# Side-chain changes in a minibinder against LolB

The target is the outer-membrane lipoprotein LolB from Wohlfahrtiimonas: MSIKRLGLAAAAVLIMTGCATHIPDPNQPLESYTAIGRAALKAPNNSGQASFNWQQISPENLKVIIQGPLGSGRIDLVVTPTESTLKTDDQTYKSESPDVLFSEITGFDWPISGMTSWIVGEPGAASTLVKRDAQNRIESFDEDGWHVEYKKWGHYKQRDIPKTIELTRDNVRLRLLVEHWLY

The starting design is a 64-residue minibinder: SFNSMRYMPVSMQREILAQIRRDLAAARGAYAAAGGKSEALRRRVEALEDLAQFFEAELEGEDQ

Predicted structure:
């Protein structure tokens, strides 16, 4: 009896699972993506949790859908190169700054503009104190008054991509878990 | 003023974490019963582990 002849079928299966979709060049910045997950913010006088759906066509063109626990409350934030629009159940608000718009309407300081690159593991041009782990992945950096720390990395479609991110500024802590990526 | 983020009481967060841990134990059992070969079950175990860690981190400073 020979139990050692199963390897040929496995090799054929691996060939059949080759990539048939568009995969972004892993050596270039990831500028278009969808990230779905949950967020928790703690601050001295304000705390909360939400789920997010971050749909980015480019750093200047994105839509963020945010909902509270158990589906309570919904915000649609749309950012374009010239204007940001925030829609609640009742009203629509506009500003040139998505960060100001989000903060003033929700009461939570969420660094929307910086997160366009931070969520995918990419410090911006103004970043400082960039630290890397033993695998040469970004571990932490400072930018725009925030300390960004990648607590856990995953791997998807040939790219190391963050899984758990912690952003801190003063006594504010924003913690993200990205549950699903699409790019 | 509208606020989409909501405070979740510590007691509710502990109940949610307890349920996640039960689901994780069940998913680990199913993965082992499948011989550690199911990609779908492996991904479910990983997702539940990540979710448990998220709530555990939220509760670290609230252990009173």
């Amino acid at each position: 009896m020979s139990i050692k002849r199963l390897g040929l079928a496995a090799a054929a299966v691996l060939i059949m699972t080759g990539c048939a979709t568009h995969i972004p060049d892993p050596n270039q910045p990831l500028e278009s993506y969808t990230a779905i997950g949950r967020a928790a913010l703690k601050a001295p006088n304000n705390s909360g949790q939400a789920s997010f759906n971050w749909q980015q066509i480019s750093p200047e063109n994105l839509k963020v859908i945010i909902q509270g626990p158990l589906g309570s409350g919904r915000i649609d934030l749309v950012v374009t190169p010239t204007e940001s629009t925030l829609k609640t159940d009742d009203q629509t608000y506009k500003s040139e700054s998505p960060d100001v718009l989000f903060s003033e309407i929700t009461g939570f300081d969420w660094p929307i503009s910086g997160m366009t690159s931070w969520i995918v593991g990419e410090p911006g041009a103004a970043s400082t104190l960039v630290k890397r782990d033993a695998q040469n992945r970004i571990e932490s950096f400072d930018e725009d008054g925030w300390h960004v720390e990648y607590k856990k990395w995953g791997h998807y479609k040939q790219r190391d991509i963050p899984k758990t991110i912690e952003l801190t500024r003063d006594n504010v802590r924003l913690r993200l878990l990205v549950e699903h990526w699409l790019y | 003023s509208f606020n989409s983020m909501r405070y979740m009481p510590v007691s509710m967060q502990r109940e949610i974490l307890a349920q996640i841990r039960r689901d994780l134990a069940a998913a680990r059992g199913a993965y082992a019963a499948a011989g550690g070969k199911s990609e779908a079950l492996r991904r479910r175990v990983e997702a539940l582990e990540d979710l448990a860690q998220f709530f555990e981190a939220e509760l670290e400073g609230e252990d009173q």

The site lies mostly on the target's β-strands. It includes small residues (Ala40, Gly48, Ala50), hydrophobic ones (Ile66, Ile75, Leu177) and basic ones (Arg38, Lys42, Lys152, Lys163, Arg173, Arg175). The binder meets it with two helices and the loops at either end.

All structures here are model-generated, and effects on binding are predicted by evaluating those interfaces, not measured. Each variant is made from and compared with the template, the best design so far.

## Tyrosine in place of Phe55

What does an added hydroxyl do on the binder's second helix? The variant is expected to be a stronger binder, and it becomes the template. Phe55 only grazes target Arg38 and Gln49, whereas tyrosine forms a hydrogen bond with Arg38. The hydroxyl probably suits the ring's polar surroundings.

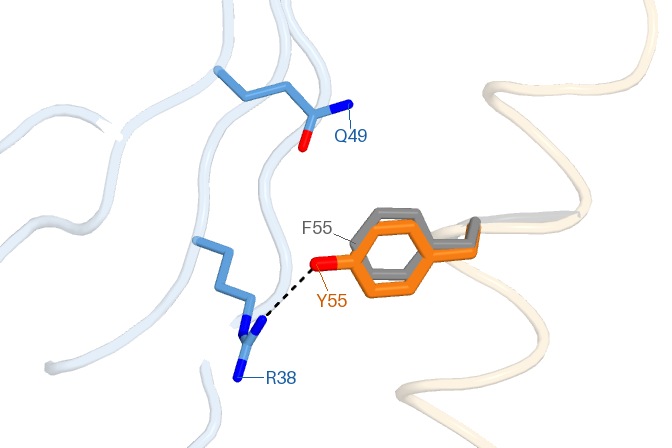
Tyrosine (orange) in place of Phe55 (gray), with target Arg38 and Gln49 in blue. Throughout, dashed lines are the polar contacts of just the one model drawn; the text goes by what most predictions agree on, which may be fewer bonds.

## Phenylalanine in place of Arg6

How does an aromatic ring compare with arginine in the binder's N-terminal loop? A much stronger binder is expected, and the change is carried forward.

Arg6 lies against target Pro69 and Ser72, hydrogen-bonding to the serine. Phenylalanine keeps the backbone hydrogen bond to target Gln49 but settles among Gly48, Ala50, Ile66, Gln67, Gly68 and Ile75. This largely nonpolar patch likely offers the ring good burial. The pose also shifts: binder Ser4 loses its backbone bond to target Gly68, while binder Met5 gains one to target Ser72.

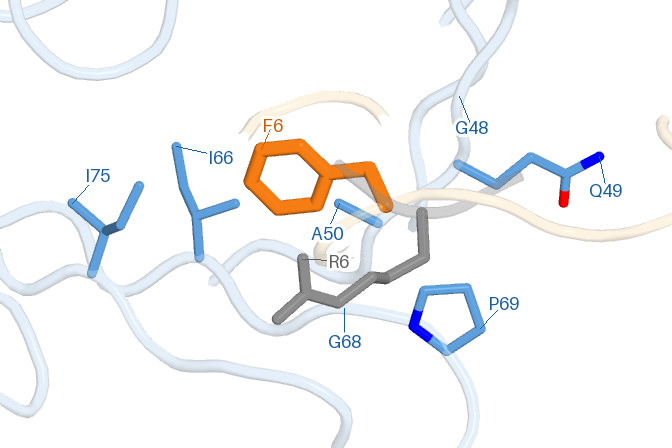
Phenylalanine in place of Arg6, with target Gly48, Gln49, Ala50, Ile66, Gly68, Pro69 and Ile75.

## Leucine in place of Glu58

What happens when the second helix trades this charge for a hydrophobic group? Predicted binding is about the same, so the template stays. Leucine gives up salt bridges with target Arg173 and Arg175 but retains the contact with Ala40 and the backbone hydrogen bond to Lys42. Either those bridges add little, or small rearrangements elsewhere offset their loss.

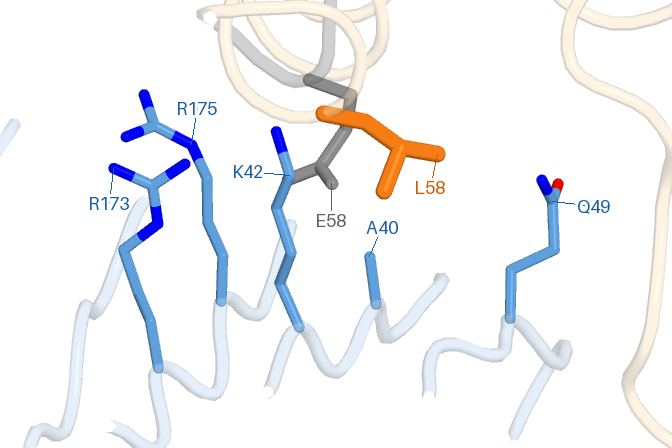
Leucine in place of Glu58, with target Ala40, Lys42, Gln49, Arg173 and Arg175.

## Glutamine in place of Met12

Does a polar side chain at this spot on the first helix matter? The variant is expected to bind about as well, and is set aside. Both residues rest against target Leu70, perhaps because they have similar reach.

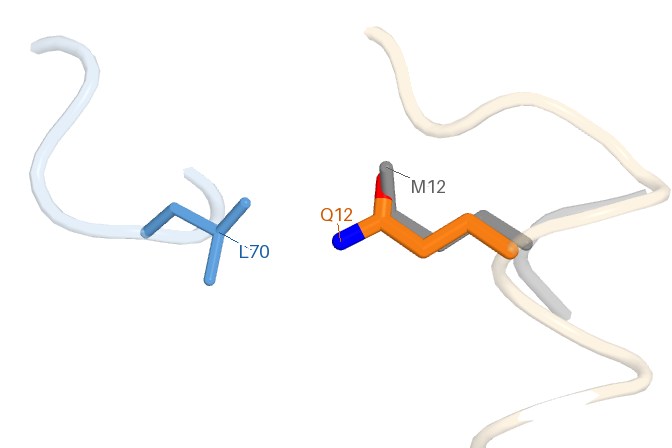
Glutamine in place of Met12, beside target Leu70.

## Aspartate in place of Glu46

What follows from shortening this acid on the second helix? Expected binding hardly moves, and the template keeps glutamate. Glu46 forms a salt bridge with target Lys163, while aspartate finds no lasting partner, suggesting that this bridge is dispensable.

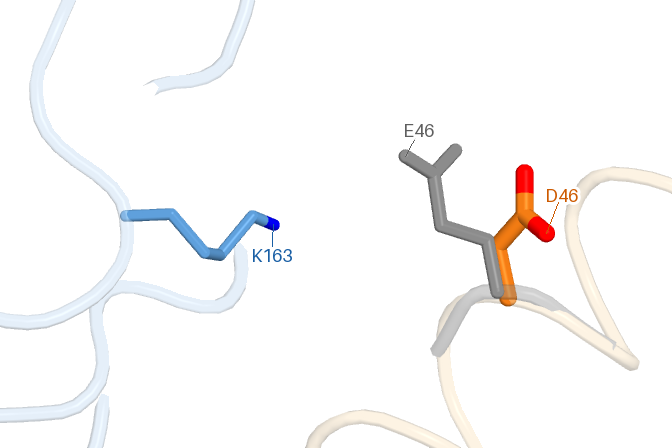
Aspartate in place of Glu46, with target Lys163.

## Valine in place of Asp50

How does a nonpolar residue fare one helical turn along? This variant is expected to be a far weaker binder and is dropped. Asp50 forms salt bridges with target Lys152 and Lys163 and touches Leu177. Valine cannot pair with the lysines, a plausible cause, although the variant has no reliable modelled placement from which to read new contacts.

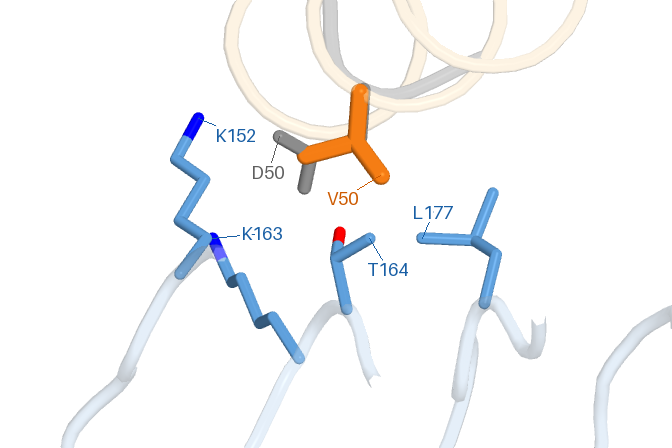
Valine in place of Asp50, laid onto the template's pose, with target Lys152, Lys163, Thr164 and Leu177.

## Serine in place of Phe2

What if a ring near the binder's N-terminus gives way to a small polar group? Neither a stronger nor a weaker binder is expected, and the template stands. Phe2 leans on target Thr106 and Phe108, while serine makes no persistent contact. Binder Phe6 trades target Ile75 for Phe108, which may compensate.

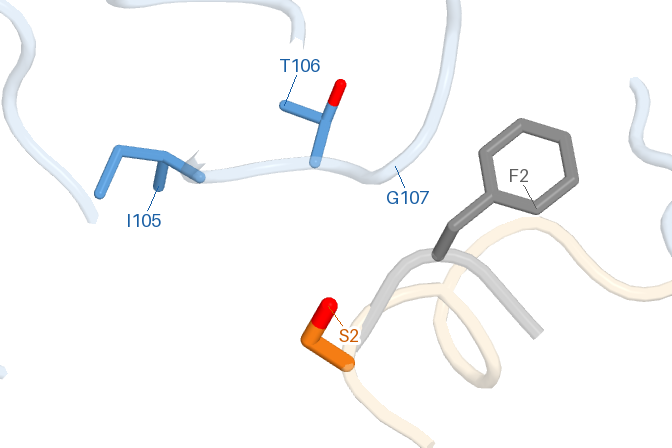
Serine in place of Phe2, with the old binder laid onto the new pose near target Ile105, Thr106 and Gly107.

## Valine in place of Phe2

And a small hydrophobic group at the same position? Predicted binding is again level, so Phe2 stays. Valine holds on to target Thr106 but not Phe108, and binder Phe6 now reaches both. Together with serine, this suggests that position 2 does not need a ring.

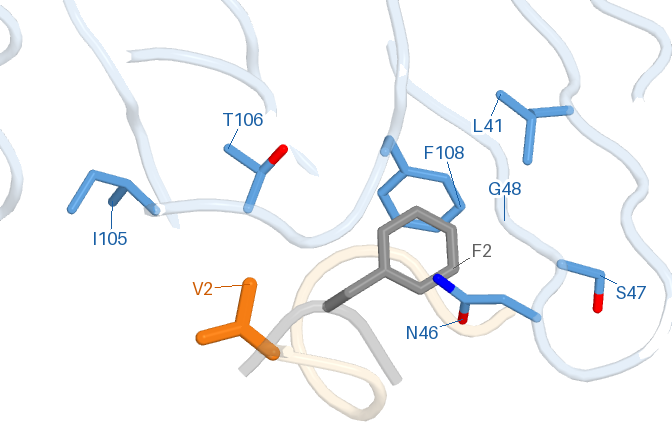
Valine in place of Phe2, with target residues including Leu41, Thr106 and Phe108.

## Tyrosine in place of Phe54

What does a hydroxyl do on the ring next to binder Tyr55? The expected result is a much weaker binder, and phenylalanine is retained. Phe54 lies across target Arg38, Ala39, Ala40, Arg175 and Leu177. The tyrosine variant cannot be placed with confidence, so the cause is uncertain; the hydroxyl may be crowded or buried without a partner.

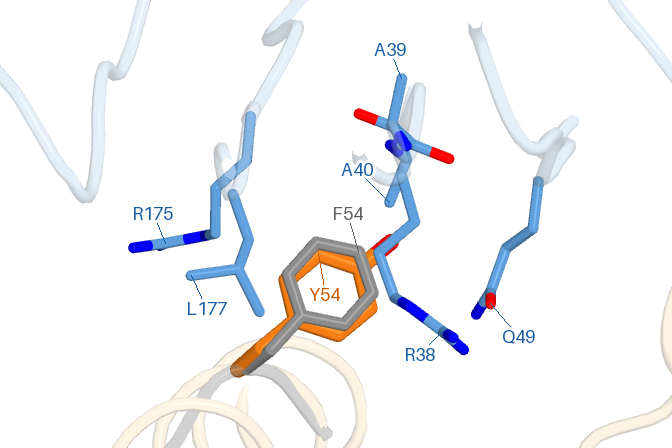
Tyrosine in place of Phe54, laid onto the template's pose, with target Arg38, Ala39, Ala40, Gln49, Arg175 and Leu177.

## Glutamate in place of Met5

How does the N-terminal loop respond to a negative charge? Binding is expected to stay much the same, and the change is not kept. Glutamate loses methionine's contact with target Ile75 and sits near the like-charged Asp89. It preserves the backbone bond to target Ser72 and the contact with Gly73, which may matter more than the side chain.

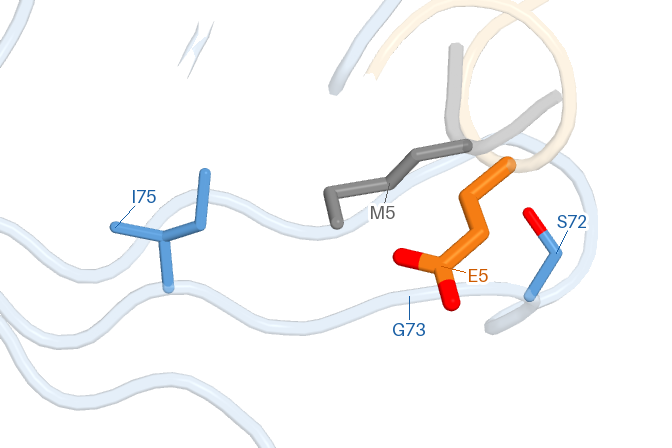
Glutamate in place of Met5, with target Ser72, Gly73 and Ile75.

## Alanine in place of Tyr7

What comes of removing the ring beside binder Phe6? The prediction is essentially unchanged, as is the template. Tyrosine and alanine both merely brush target Pro69, so there seems to be little interaction to lose.

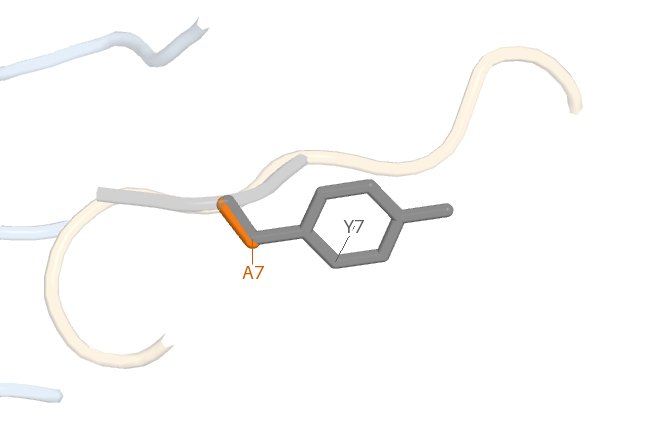
Alanine in place of Tyr7, with no target residue near enough to draw.

## Phenylalanine in place of Ala57 and leucine in place of Glu58

How do two hydrophobic changes act together at the end of the second helix? The pair is expected to make a stronger binder, and both enter the template.

Ala57 touches only target Arg175. Phenylalanine also reaches target Ala40, Lys42 and Arg173, plausibly lying along the nonpolar stems of the basic side chains, and adds a backbone hydrogen bond to Lys42. Binder Leu58 contacts target Ala40 and Gln49, and binder Asn3 gains a backbone bond to target Thr106. Leucine alone makes little difference, which points to the ring or the combination, but Phe57 is not tested separately.

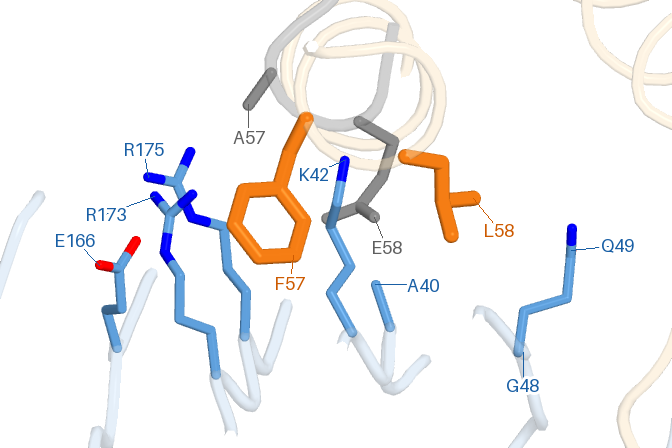
Phenylalanine in place of Ala57 and leucine in place of Glu58, with target residues including Ala40, Lys42, Gln49, Arg173 and Arg175.

## Arginine in place of Gln13 and histidine in place of Gln53

What does replacing a glutamine on each helix do? A comparable binder is expected, and neither change is adopted. Gln13 skims target Gln49, whereas arginine hydrogen-bonds to target Ser47. Either residue at binder position 53 scarcely reaches target Arg175. The contacts do not clearly explain why the new bond brings no gain.

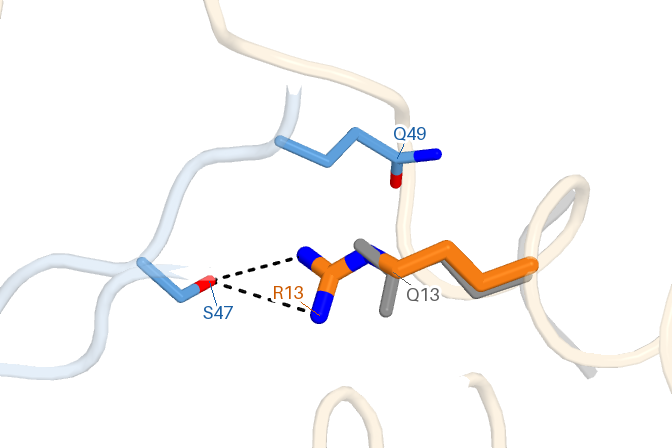
Arginine in place of Gln13, with target Ser47 and Gln49.

## Aspartate in place of Leu58

How does a short acid fare where glutamate once sat? It is expected to give a weaker binder, so leucine remains. Aspartate keeps leucine's contacts and adds a hydrogen bond to target Gln49. However, binder Tyr55 loses its bond to that glutamine, and binder Phe57 loses its backbone bond to target Lys42. Since glutamate and leucine perform alike in an earlier template, the cost may come from a short polar group unsettling its neighbours more than from charge itself.

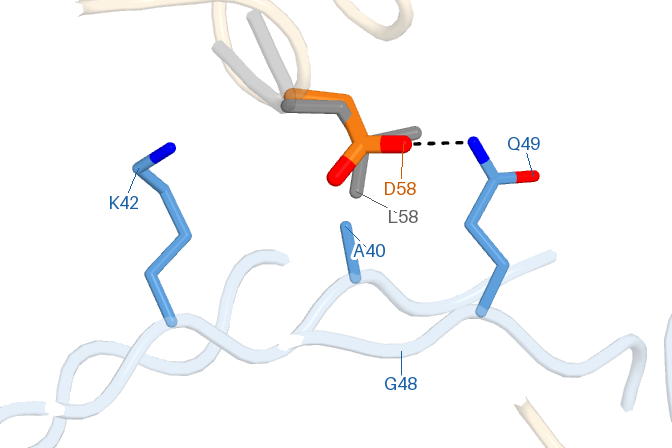
Aspartate in place of Leu58, with target Ala40, Lys42, Gly48 and Gln49.

## Histidine in place of Asn3 and tryptophan in place of Phe57

What do larger side chains do in the N-terminal loop and second helix? Expected binding is similar, and the template is left alone. Histidine keeps asparagine's packing and backbone bond with target Thr106. Tryptophan keeps phenylalanine's contacts and adds target Leu174, but binder Leu58 loses its backbone bond to target Lys42, so gains and losses may cancel.

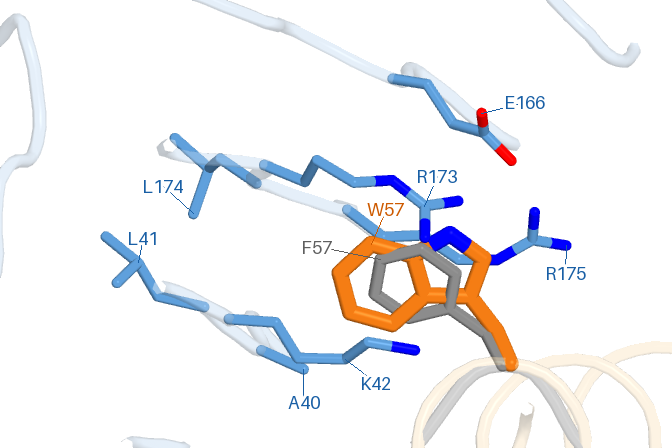
Tryptophan in place of Phe57, with target residues including Ala40, Lys42, Arg173, Leu174 and Arg175.

## The resulting design and what LolB asks of a binder

The best design of the series is: SFNSMFYMPVSMQREILAQIRRDLAAARGAYAAAGGKSEALRRRVEALEDLAQFYEFLLEGEDQ

It differs from the start by Phe6, Tyr55, Phe57 and Leu58. Its interface is modelled with confidence, and it is expected to be a far stronger binder than the starting design.

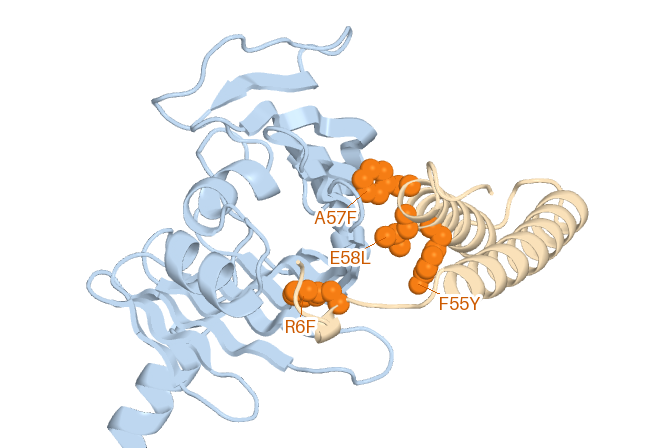
The whole complex, with the target pale blue, the binder pale orange and the side chains that differ from the start as orange spheres.

The predictions favor a binder anchored in two regions. In the N-terminal loop, they favor phenylalanine at position 6, against target Gly48, Ala50 and Ile66. On the second helix, they favor aspartate at 50 facing target Lys152 and Lys163, phenylalanine at 54 over target Ala40 and Leu177, and tyrosine at 55, whose hydrogen-bond partner in the final model is target Gln49. An aromatic residue at 57, paired with leucine at 58, completes this face.

The changes to avoid are valine at binder position 50, tyrosine at 54 and aspartate at 58. Binder positions 2, 3, 5, 7, 12, 13, 46 and 53 accept the changes tried with little effect on predicted binding.